Mutating a helical minibinder against a Ructibacterium gallinarum cyclophilin-like domain

The target was a cyclophilin-like domain-containing protein from Ructibacterium gallinarum, and the sequence used may be just one domain of it. The site was a tyrosine-rich patch of strands and neighbouring loops. All structures and binding effects described here came from computation, and none was measured in an experiment.

Target sequence: MKETNDSDNIVKITVNGHTFTAVLYDNDTAKAFKAMLPMTITMNELNRNEKYYYFDSSFPTDSTRPGTMKEGDLMLYGSSCLVLFYETFQSSYNYTKIGYIDDTAGLKNALGSGNVTVTYE

Starting binder, 67 residues: SSFIENLRKIARLAFEIQFAENKVAQLEEQIAESDDEEEIEELLENIQEILAQIEKLEEEIEEIESQ

Co-folded model of the target and the binder:
């Protein structure tokens, strides 16, 4: 057994030349997400606080209602929509947790106001 | 190939529209519960932007369907 898998719960997020580190939750959804990496996708802007990407396939789900969405939260909406939040705000929506960015300094500026290409690896 | 690709694109666009419509409904609920004029104005601006995004998505579907 190798402990080199310390990064199994770590995802590097690269956008516009900036790099961020996301920590994955220990759940089936996060495992399924990790298994698709590396990937580069164009994420769409919504509501000036989130970017989203619709997958053609479904993930395992375990929806909960966080109440407060935090900058850097990485979530699944429904069974197929990856959402990366770059603002902190109140929401009544249910999401399945995937992970969160530990240090969000510069995240909003790196993501910008429109659609954006993001690499997850 | 191009027919099946178009059906998948329409399905994705329809999901994106529904997702955005659900956000508008959530923001409308927040407006109804707020007595903060600045918060309400910000929510209304966000709703306007989302509605514009929905219109673009609907136009994309119509363009595909017209082919």
């Amino acid at each position: 057994m190798k402990e080199t898998n310390d990064s199994d719960n770590i995802v590097k997020i690269t956008v516009n030349g900036h790099t961020f580190t996301a920590v994955l939750y220990d759940n089936d959804t996060a495992k399924a997400f990790k298994a698709m990496l590396p990937m580069t996708i164009t994420m769409n802007e919504l509501n000036r606080n989130e970017k989203y990407y619709y997958f053609d396939s479904s993930f395992p789900t375990d929806s909960t209602r966080p109440g407060t969405m935090k900058e850097g939260d990485l979530m699944l909406y429904g069974s197929s929509c990856l959402v990366l939040f770059y603002e902190t705000f109140q929401s009544s929506y249910n999401y399945t947790k995937i992970g969160y960015i530990d240090d969000t300094a510069g995240l909003k500026n790196a993501l910008g106001s429109g659609n954006v290409t993001v690499t997850y690896e | 190939s191009s027919f099946i690709e178009n059906l998948r694109k329409i399905a994705r666009l329809a999901f994106e529209i529904q997702f955005a419509e659900n956000k508008v409904a959530q923001l409308e609920e927040q407006i109804a519960e707020s007595d903060d004029e600045e918060e309400i104005e910000e929510l209304l601006e966000n709703i306007q932007e989302i509605l514009a995004q929905i219109e673009k998505l609907e136009e994309e579907i119509e363009e595909i369907e017209s082919q």

The binder's first helix lay across target Leu46, Tyr52, Tyr54, Tyr77 and Tyr93, while its second reached the loop holding target Asn47 and Arg48. Each mutant was built from and compared with the parent, meaning the best design up to that point. All mutations were in the binder.

The first mutant combined Ala20Leu and Gln30Ser in the first helix with Gln53Glu in the second. Ala20 had grazed target Leu46, Gln30 had brushed target Gln90, and Gln53 had hydrogen-bonded to target Tyr52. It scored below the parent. The model could not place it reliably, and no single mutation could be blamed.

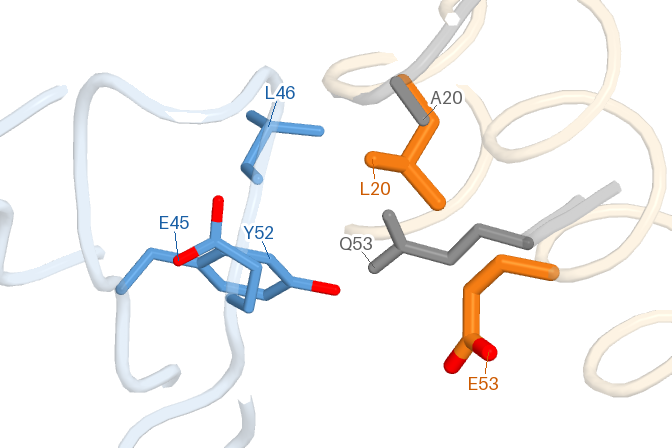
Gln53Glu and Ala20Leu near target Glu45, Leu46 and Tyr52, with old side chains gray, new ones orange and target residues blue. Here and below, any dashes link polar atoms that lie close in one sampled model; the description keeps to bonds found in a majority of the models.

Phe19Leu changed a first-helix ring nestled among target Leu46, Tyr52, Tyr77, Cys81 and Tyr93. This mutant came out behind in the prediction, with an uncertain binding mode. Leucine is hydrophobic too, but it probably filled this aromatic hollow less well.

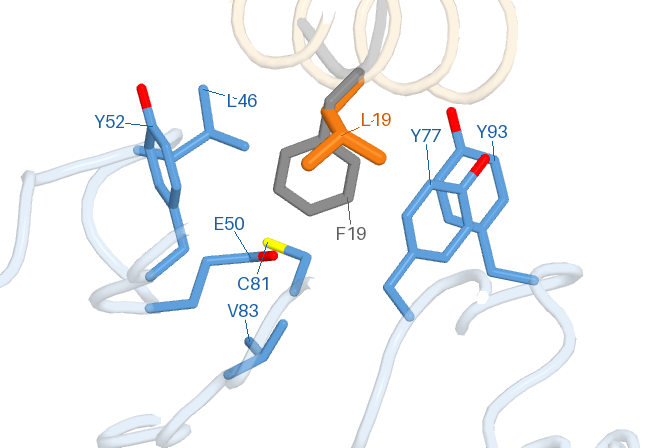
Phe19Leu overlaid on the parent's pose, with target Leu46, Tyr52, Tyr77 and Tyr93.

Glu16Leu, Asn22Met and Glu49Leu were tried together. Glu16 had hydrogen-bonded to target Tyr52, Asn22 to target Tyr77 and Tyr93, and second-helix Glu49 had formed a salt bridge with target Arg48. The combination was inferior by the score and had no dependable placement. Giving up so much polar side-chain bonding at once may have been the cause.

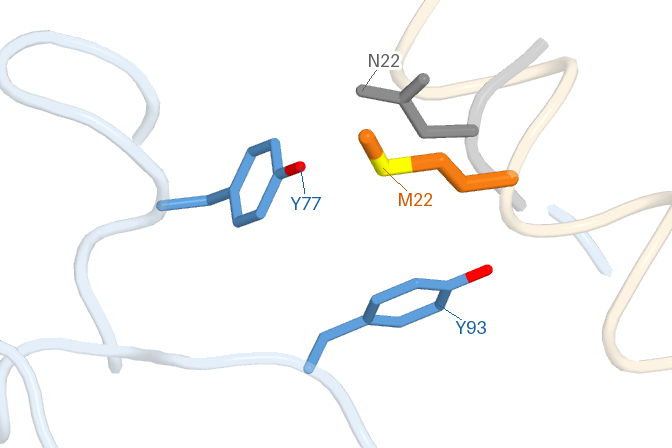
Asn22Met beside target Tyr77 and Tyr93.

Ile50Met altered a second-helix residue resting against target Leu46 and Asn47. The mutant was predicted to bind more weakly, and its position was unresolved. Flexible methionine may have made a poorer wedge than compact, branched isoleucine.

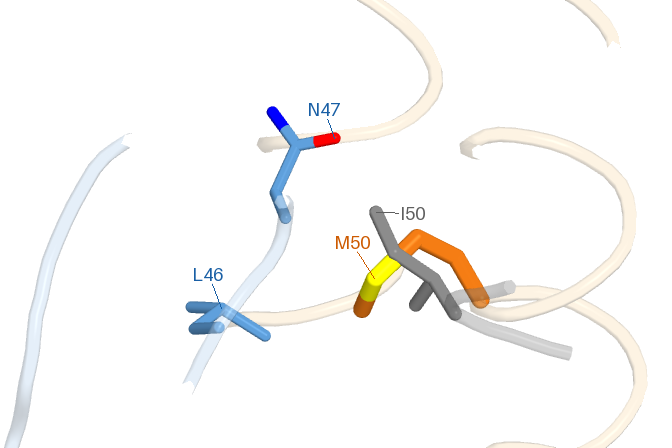
Ile50Met beside target Leu46 and Asn47.

Next came Phe15Leu, Glu16Arg and Lys23Asp, all in the first helix. Phe15 had leaned on target Tyr54 and Cys81, Glu16 had bonded to target Tyr52, and Lys23 had lain along target Leu46 and Tyr93 while pairing with target Glu50. The parent stayed ahead in the prediction. No trustworthy complex emerged. Aspartate facing target Glu50 could have turned attraction into repulsion, although that mutation was not tested alone.

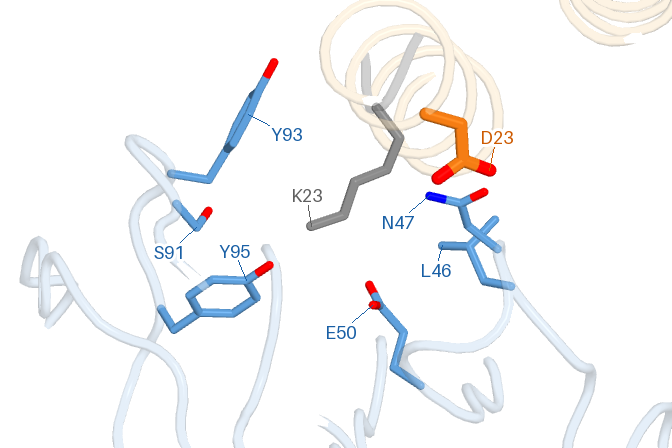
Lys23Asp with target Leu46, Glu50 and Tyr93.

Arg12Val replaced a first-helix side chain that lay against target Tyr54. It scored below the parent, without a well-defined binding mode. Valine was possibly too short to cover the ring, and it also favors helices less than arginine does.

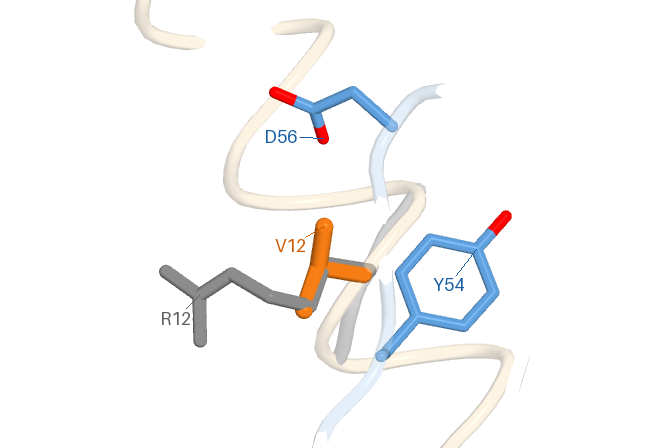
Arg12Val overlaid on the parent's pose, near target Tyr54 and Asp56.

Glu16Gln exchanged an acid for an amide where the binder touched and hydrogen-bonded to target Tyr52. Predicted binding was weaker, and the model was unsure where the binder sat. Glutamine can still hydrogen-bond, so the contacts offered no clear explanation.

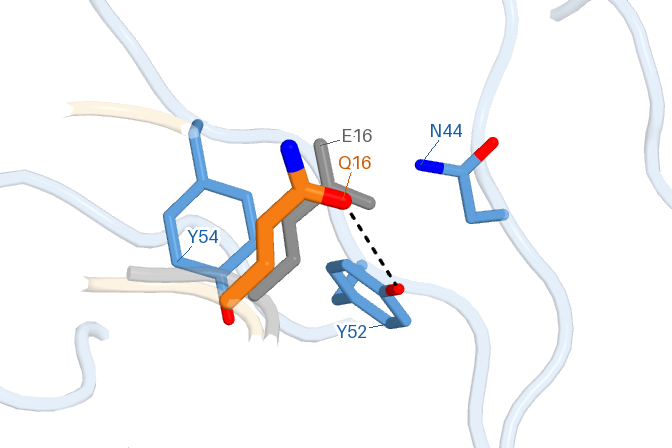
Glu16Gln with target Asn44, Tyr52 and Tyr54.

Phe19Tyr added a hydroxyl to the ring surrounded by target Leu46, Tyr52, Tyr77, Cys81 and Tyr93. This mutant scored far above the parent and took its place. Tyr19 nestled against target Leu46, Glu50, Tyr77, Val83 and Tyr95, and hydrogen-bonded to Glu50 and Tyr95. Binder Asn46 also gained contact with target Arg48. The hollow apparently had polar groups waiting for a partner, and tyrosine could satisfy them while keeping an aromatic ring between the hydrophobic walls.

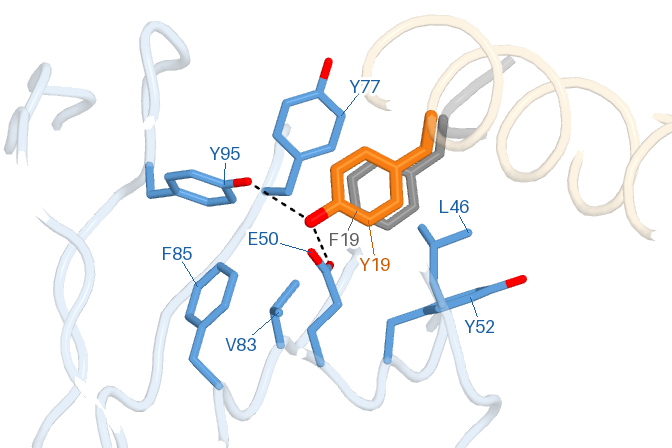
Phe19Tyr among target Leu46, Glu50, Tyr77, Val83 and Tyr95.

Phe15His, Tyr19Arg and Leu27Thr followed, all in the first helix. Phe15 had been touching target Tyr54, Tyr77 and Cys81, Tyr19 had occupied the hollow at target Glu50, and Leu27 had only skimmed target Asn47. The mutant came out far behind in the prediction and could not be positioned with confidence. Losing the tyrosine ring was a plausible cause, though the other mutations may have contributed.

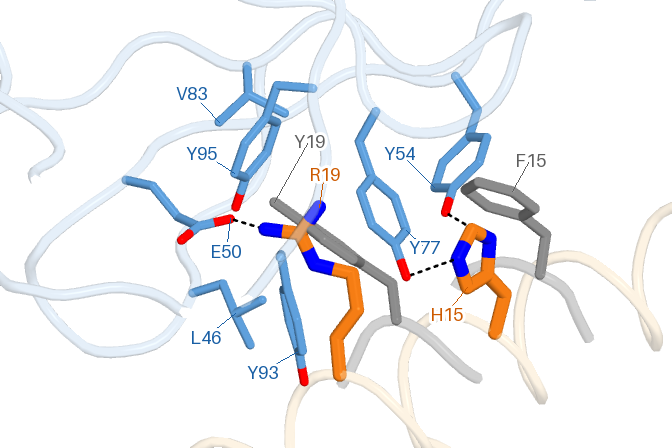
Tyr19Arg and Phe15His with target Leu46, Glu50, Tyr54 and Tyr77.

Another mutant carried Phe15Arg, Glu16Met and Glu58Lys. Phe15 had rested on target Tyr54, Tyr77 and Cys81, Glu16 had bonded to target Tyr52, and second-helix Glu58 had no lasting target contact. It was superior by the score and became the parent, with all three mutations kept.

Arg15 stayed against target Tyr54 and added hydrogen bonds to target Ser80 and the backbone of target Phe55. Met16 spread over target Asn44, Tyr52 and Tyr54, while Lys58 remained clear of the target. Elsewhere, binder Leu27 settled against target Asn47 and binder Asn46 bonded to target Arg48, but binder Lys23 lost a bond to target Tyr95. Arginine's polar reach and methionine's pliable fit over the rings may both have helped, but their shares could not be separated.

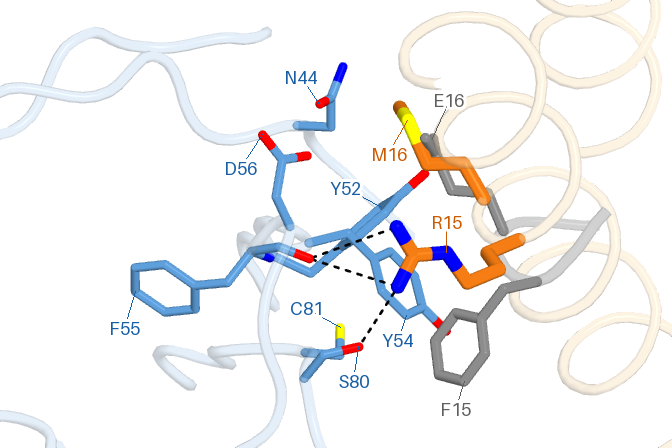
Phe15Arg and Glu16Met with target Asn44, Tyr52, Tyr54, Phe55 and Ser80.

Asn46Trp changed the second-helix residue that hydrogen-bonded to target Asn47 and Arg48. It was predicted to bind far more weakly, and no credible arrangement was found. The large indole was probably a poor substitute for a small amide against this polar loop.

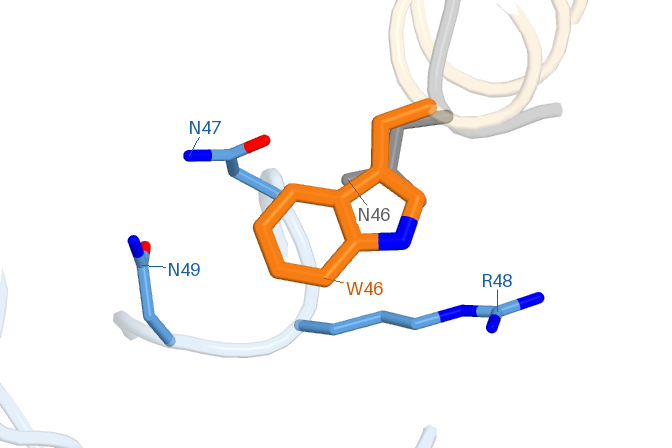
Asn46Trp beside target Asn47, Arg48 and Asn49.

Asn46Glu put an acid at that same position, in place of the amide bonded to target Asn47 and Arg48. The mutant scored far below the parent. Binder Glu46 touched target Asn47 but made neither hydrogen bond and formed no salt bridge with Arg48. Binder Lys23 and Leu27 left target Asn47, while binder Gln53 met target Leu46. Asparagine's length and ability to both donate and accept hydrogen bonds seemed to suit the loop better than a complementary charge.

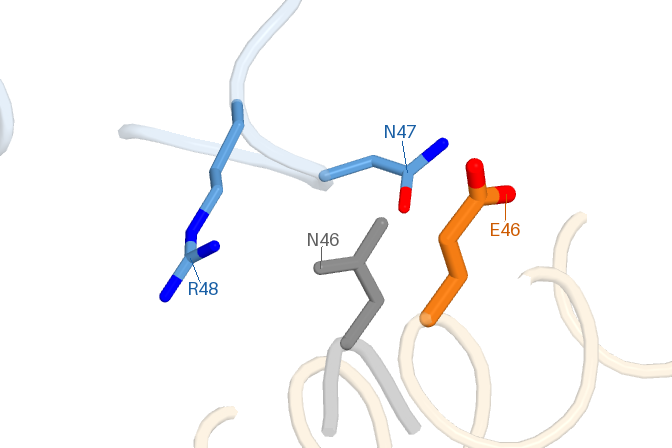
Asn46Glu beside target Asn47 and Arg48.

Arg15Lys, Asn46Leu and Glu49Thr were then combined. Arg15 had bonded to target Phe55 and Ser80, Asn46 to target Asn47 and Arg48, and Glu49 had paired with Arg48. By the score, this mutant was far inferior. Lys15 and Leu46 still touched target Tyr54 and Asn47, respectively, but without hydrogen bonds, and Thr49 hardly reached target Arg48. Binder Lys23 shifted toward target Tyr93 and Tyr95, and it lost target Asn47, as did binder Leu27 and Ile50. Weakened polar anchoring on both helices was the likely cost.

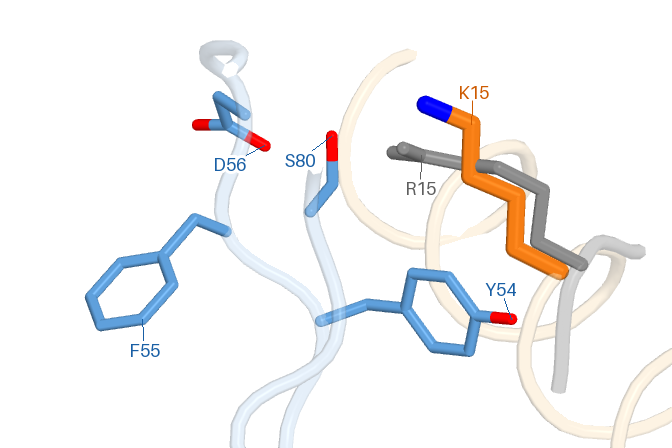
Arg15Lys with target Tyr54, Phe55, Asp56 and Ser80.

Arg8Gln, Tyr19Trp and Glu49Asp made up the next mutant. First-helix Arg8 had lightly touched target Asp56, Tyr19 had sat among target Leu46, Tyr52, Tyr54 and Tyr77 while bonding to Glu50, and Glu49 had paired with target Arg48. It fell far behind in the prediction, with no reliable geometry. Tryptophan may have crowded the hollow, or aspartate may have been too short for the salt bridge, but neither was isolated.

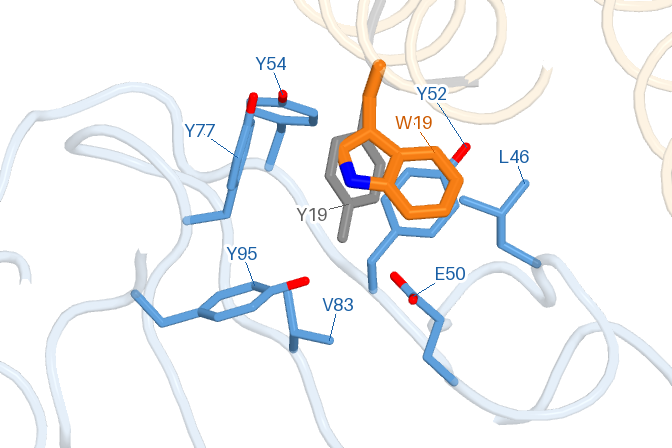
Tyr19Trp overlaid on the parent's pose, with target Leu46, Glu50, Tyr52 and Tyr77.

Arg8Asp reversed the charge of the residue that just reached target Asp56. Modelled binding was much weaker. Asp8 kept no persistent target contact, and binder Asn46 lost its bond to target Arg48. The contacts hardly explained so large a drop, though repulsion from target Asp56 could have acted without direct touch.

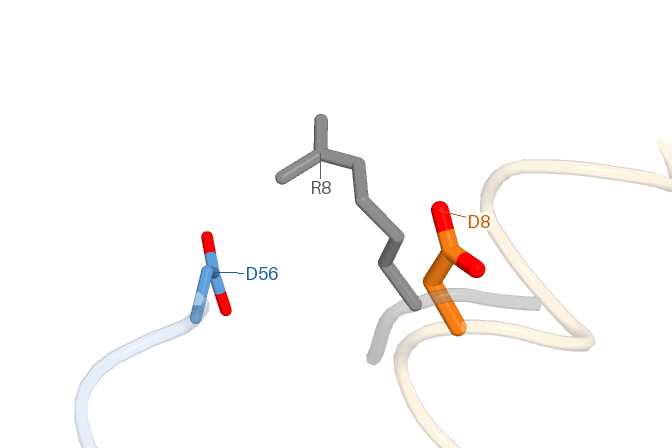
Arg8Asp near target Asp56.

Ala20Lys lengthened a first-helix side chain that grazed target Leu46. This mutant scored far below the parent, and its placement was doubtful. Together with the earlier mutant containing Ala20Leu, it suggested there was little room here, so a faint contact did not necessarily mean a free position.

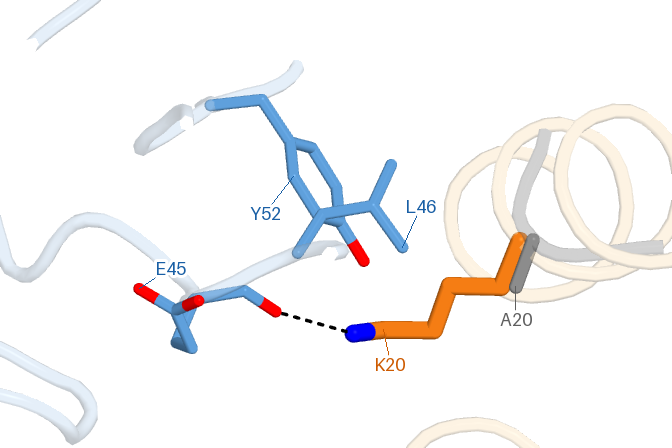
Ala20Lys near target Glu45, Leu46 and Tyr52.

Arg12Leu, Tyr19Arg and Glu49Gln were introduced together. Arg12 had hydrogen-bonded to the backbone of target Tyr54, Tyr19 had filled the hollow and bonded to target Glu50, and Glu49 had paired with target Arg48. The result was far inferior by the score, and the model settled on no convincing complex. Each mutation removed a group used in binding, so the damage may have been shared.

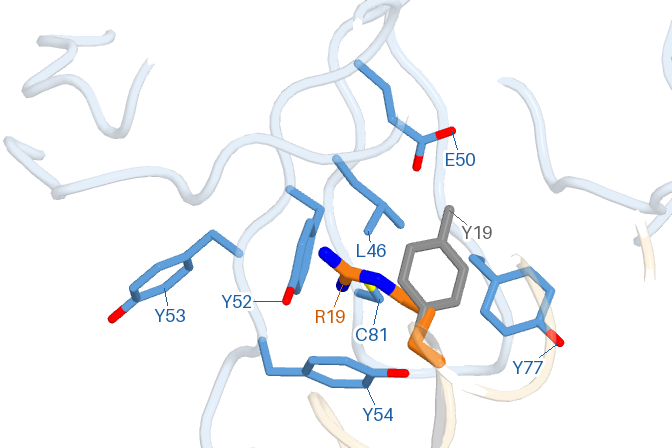
Tyr19Arg overlaid on the parent's pose, with target Leu46, Glu50, Tyr52 and Tyr77.

Gln26Asp shortened a first-helix residue lying against target Tyr93 and gave it a negative charge. The mutant was predicted to bind more tightly and became the parent. Asp26 kept that contact and added a hydrogen bond to Tyr93, probably because the short carboxylate was a well-placed acceptor. Binder Lys23 also came to rest on target Tyr93, and binder Asn46 on target Asn47. Binder Lys23 and Leu27 lost target Asn47, and binder Asn46 lost its bond to target Arg48, so those contacts were evidently not indispensable.

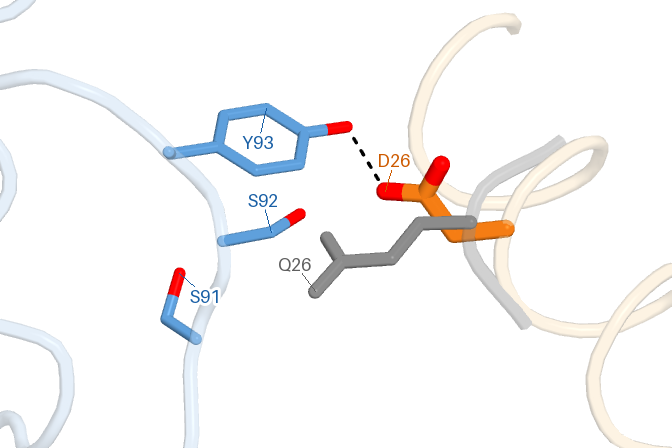
Gln26Asp with target Ser91, Ser92 and Tyr93.

The best design overall therefore carried Phe15Arg, Glu16Met, Phe19Tyr, Gln26Asp and Glu58Lys. It scored far above the starting binder, and its interface was predicted with confidence.

Final binder: SSFIENLRKIARLARMIQYAENKVADLEEQIAESDDEEEIEELLENIQEILAQIEKLKEEIEEIESQ

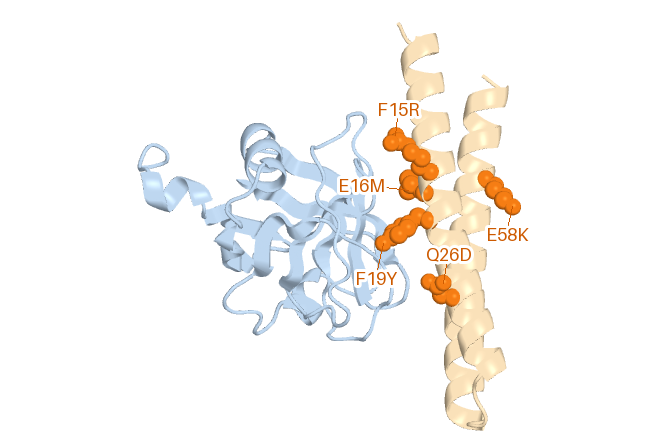
The whole final complex, with the target pale blue, the binder pale orange and side chains that differ from the start as orange spheres.

For this target, the predictions favored above all a tyrosine at binder position 19, with its ring among target Leu46 and the surrounding tyrosines and a hydrogen bond to target Glu50. Along the same helix, they favored arginines at 12 and 15 against target Tyr54, with Arg15 also bonding to target Phe55 and Ser80, and methionine at 16 over target Tyr52 and Tyr54. Arg15 and Met16 were supported only as part of a combination. Binder Lys23 supplied a positive charge for target Glu50, and Asp26 an acceptor for target Tyr93. On the second helix, the preferred set was a small amide at 46 for target Asn47, glutamate at 49 for target Arg48 and isoleucine at 50 against target Leu46.

The predictions argued against an acid at binder position 8, valine at 12, a long side chain at 20, tryptophan or glutamate at 46 and methionine at 50. At 19, leucine lost ground alone, while arginine and tryptophan did so in combinations. In general, they favored side chains that kept close contact with the target's tyrosines while also hydrogen-bonding to polar groups nearby.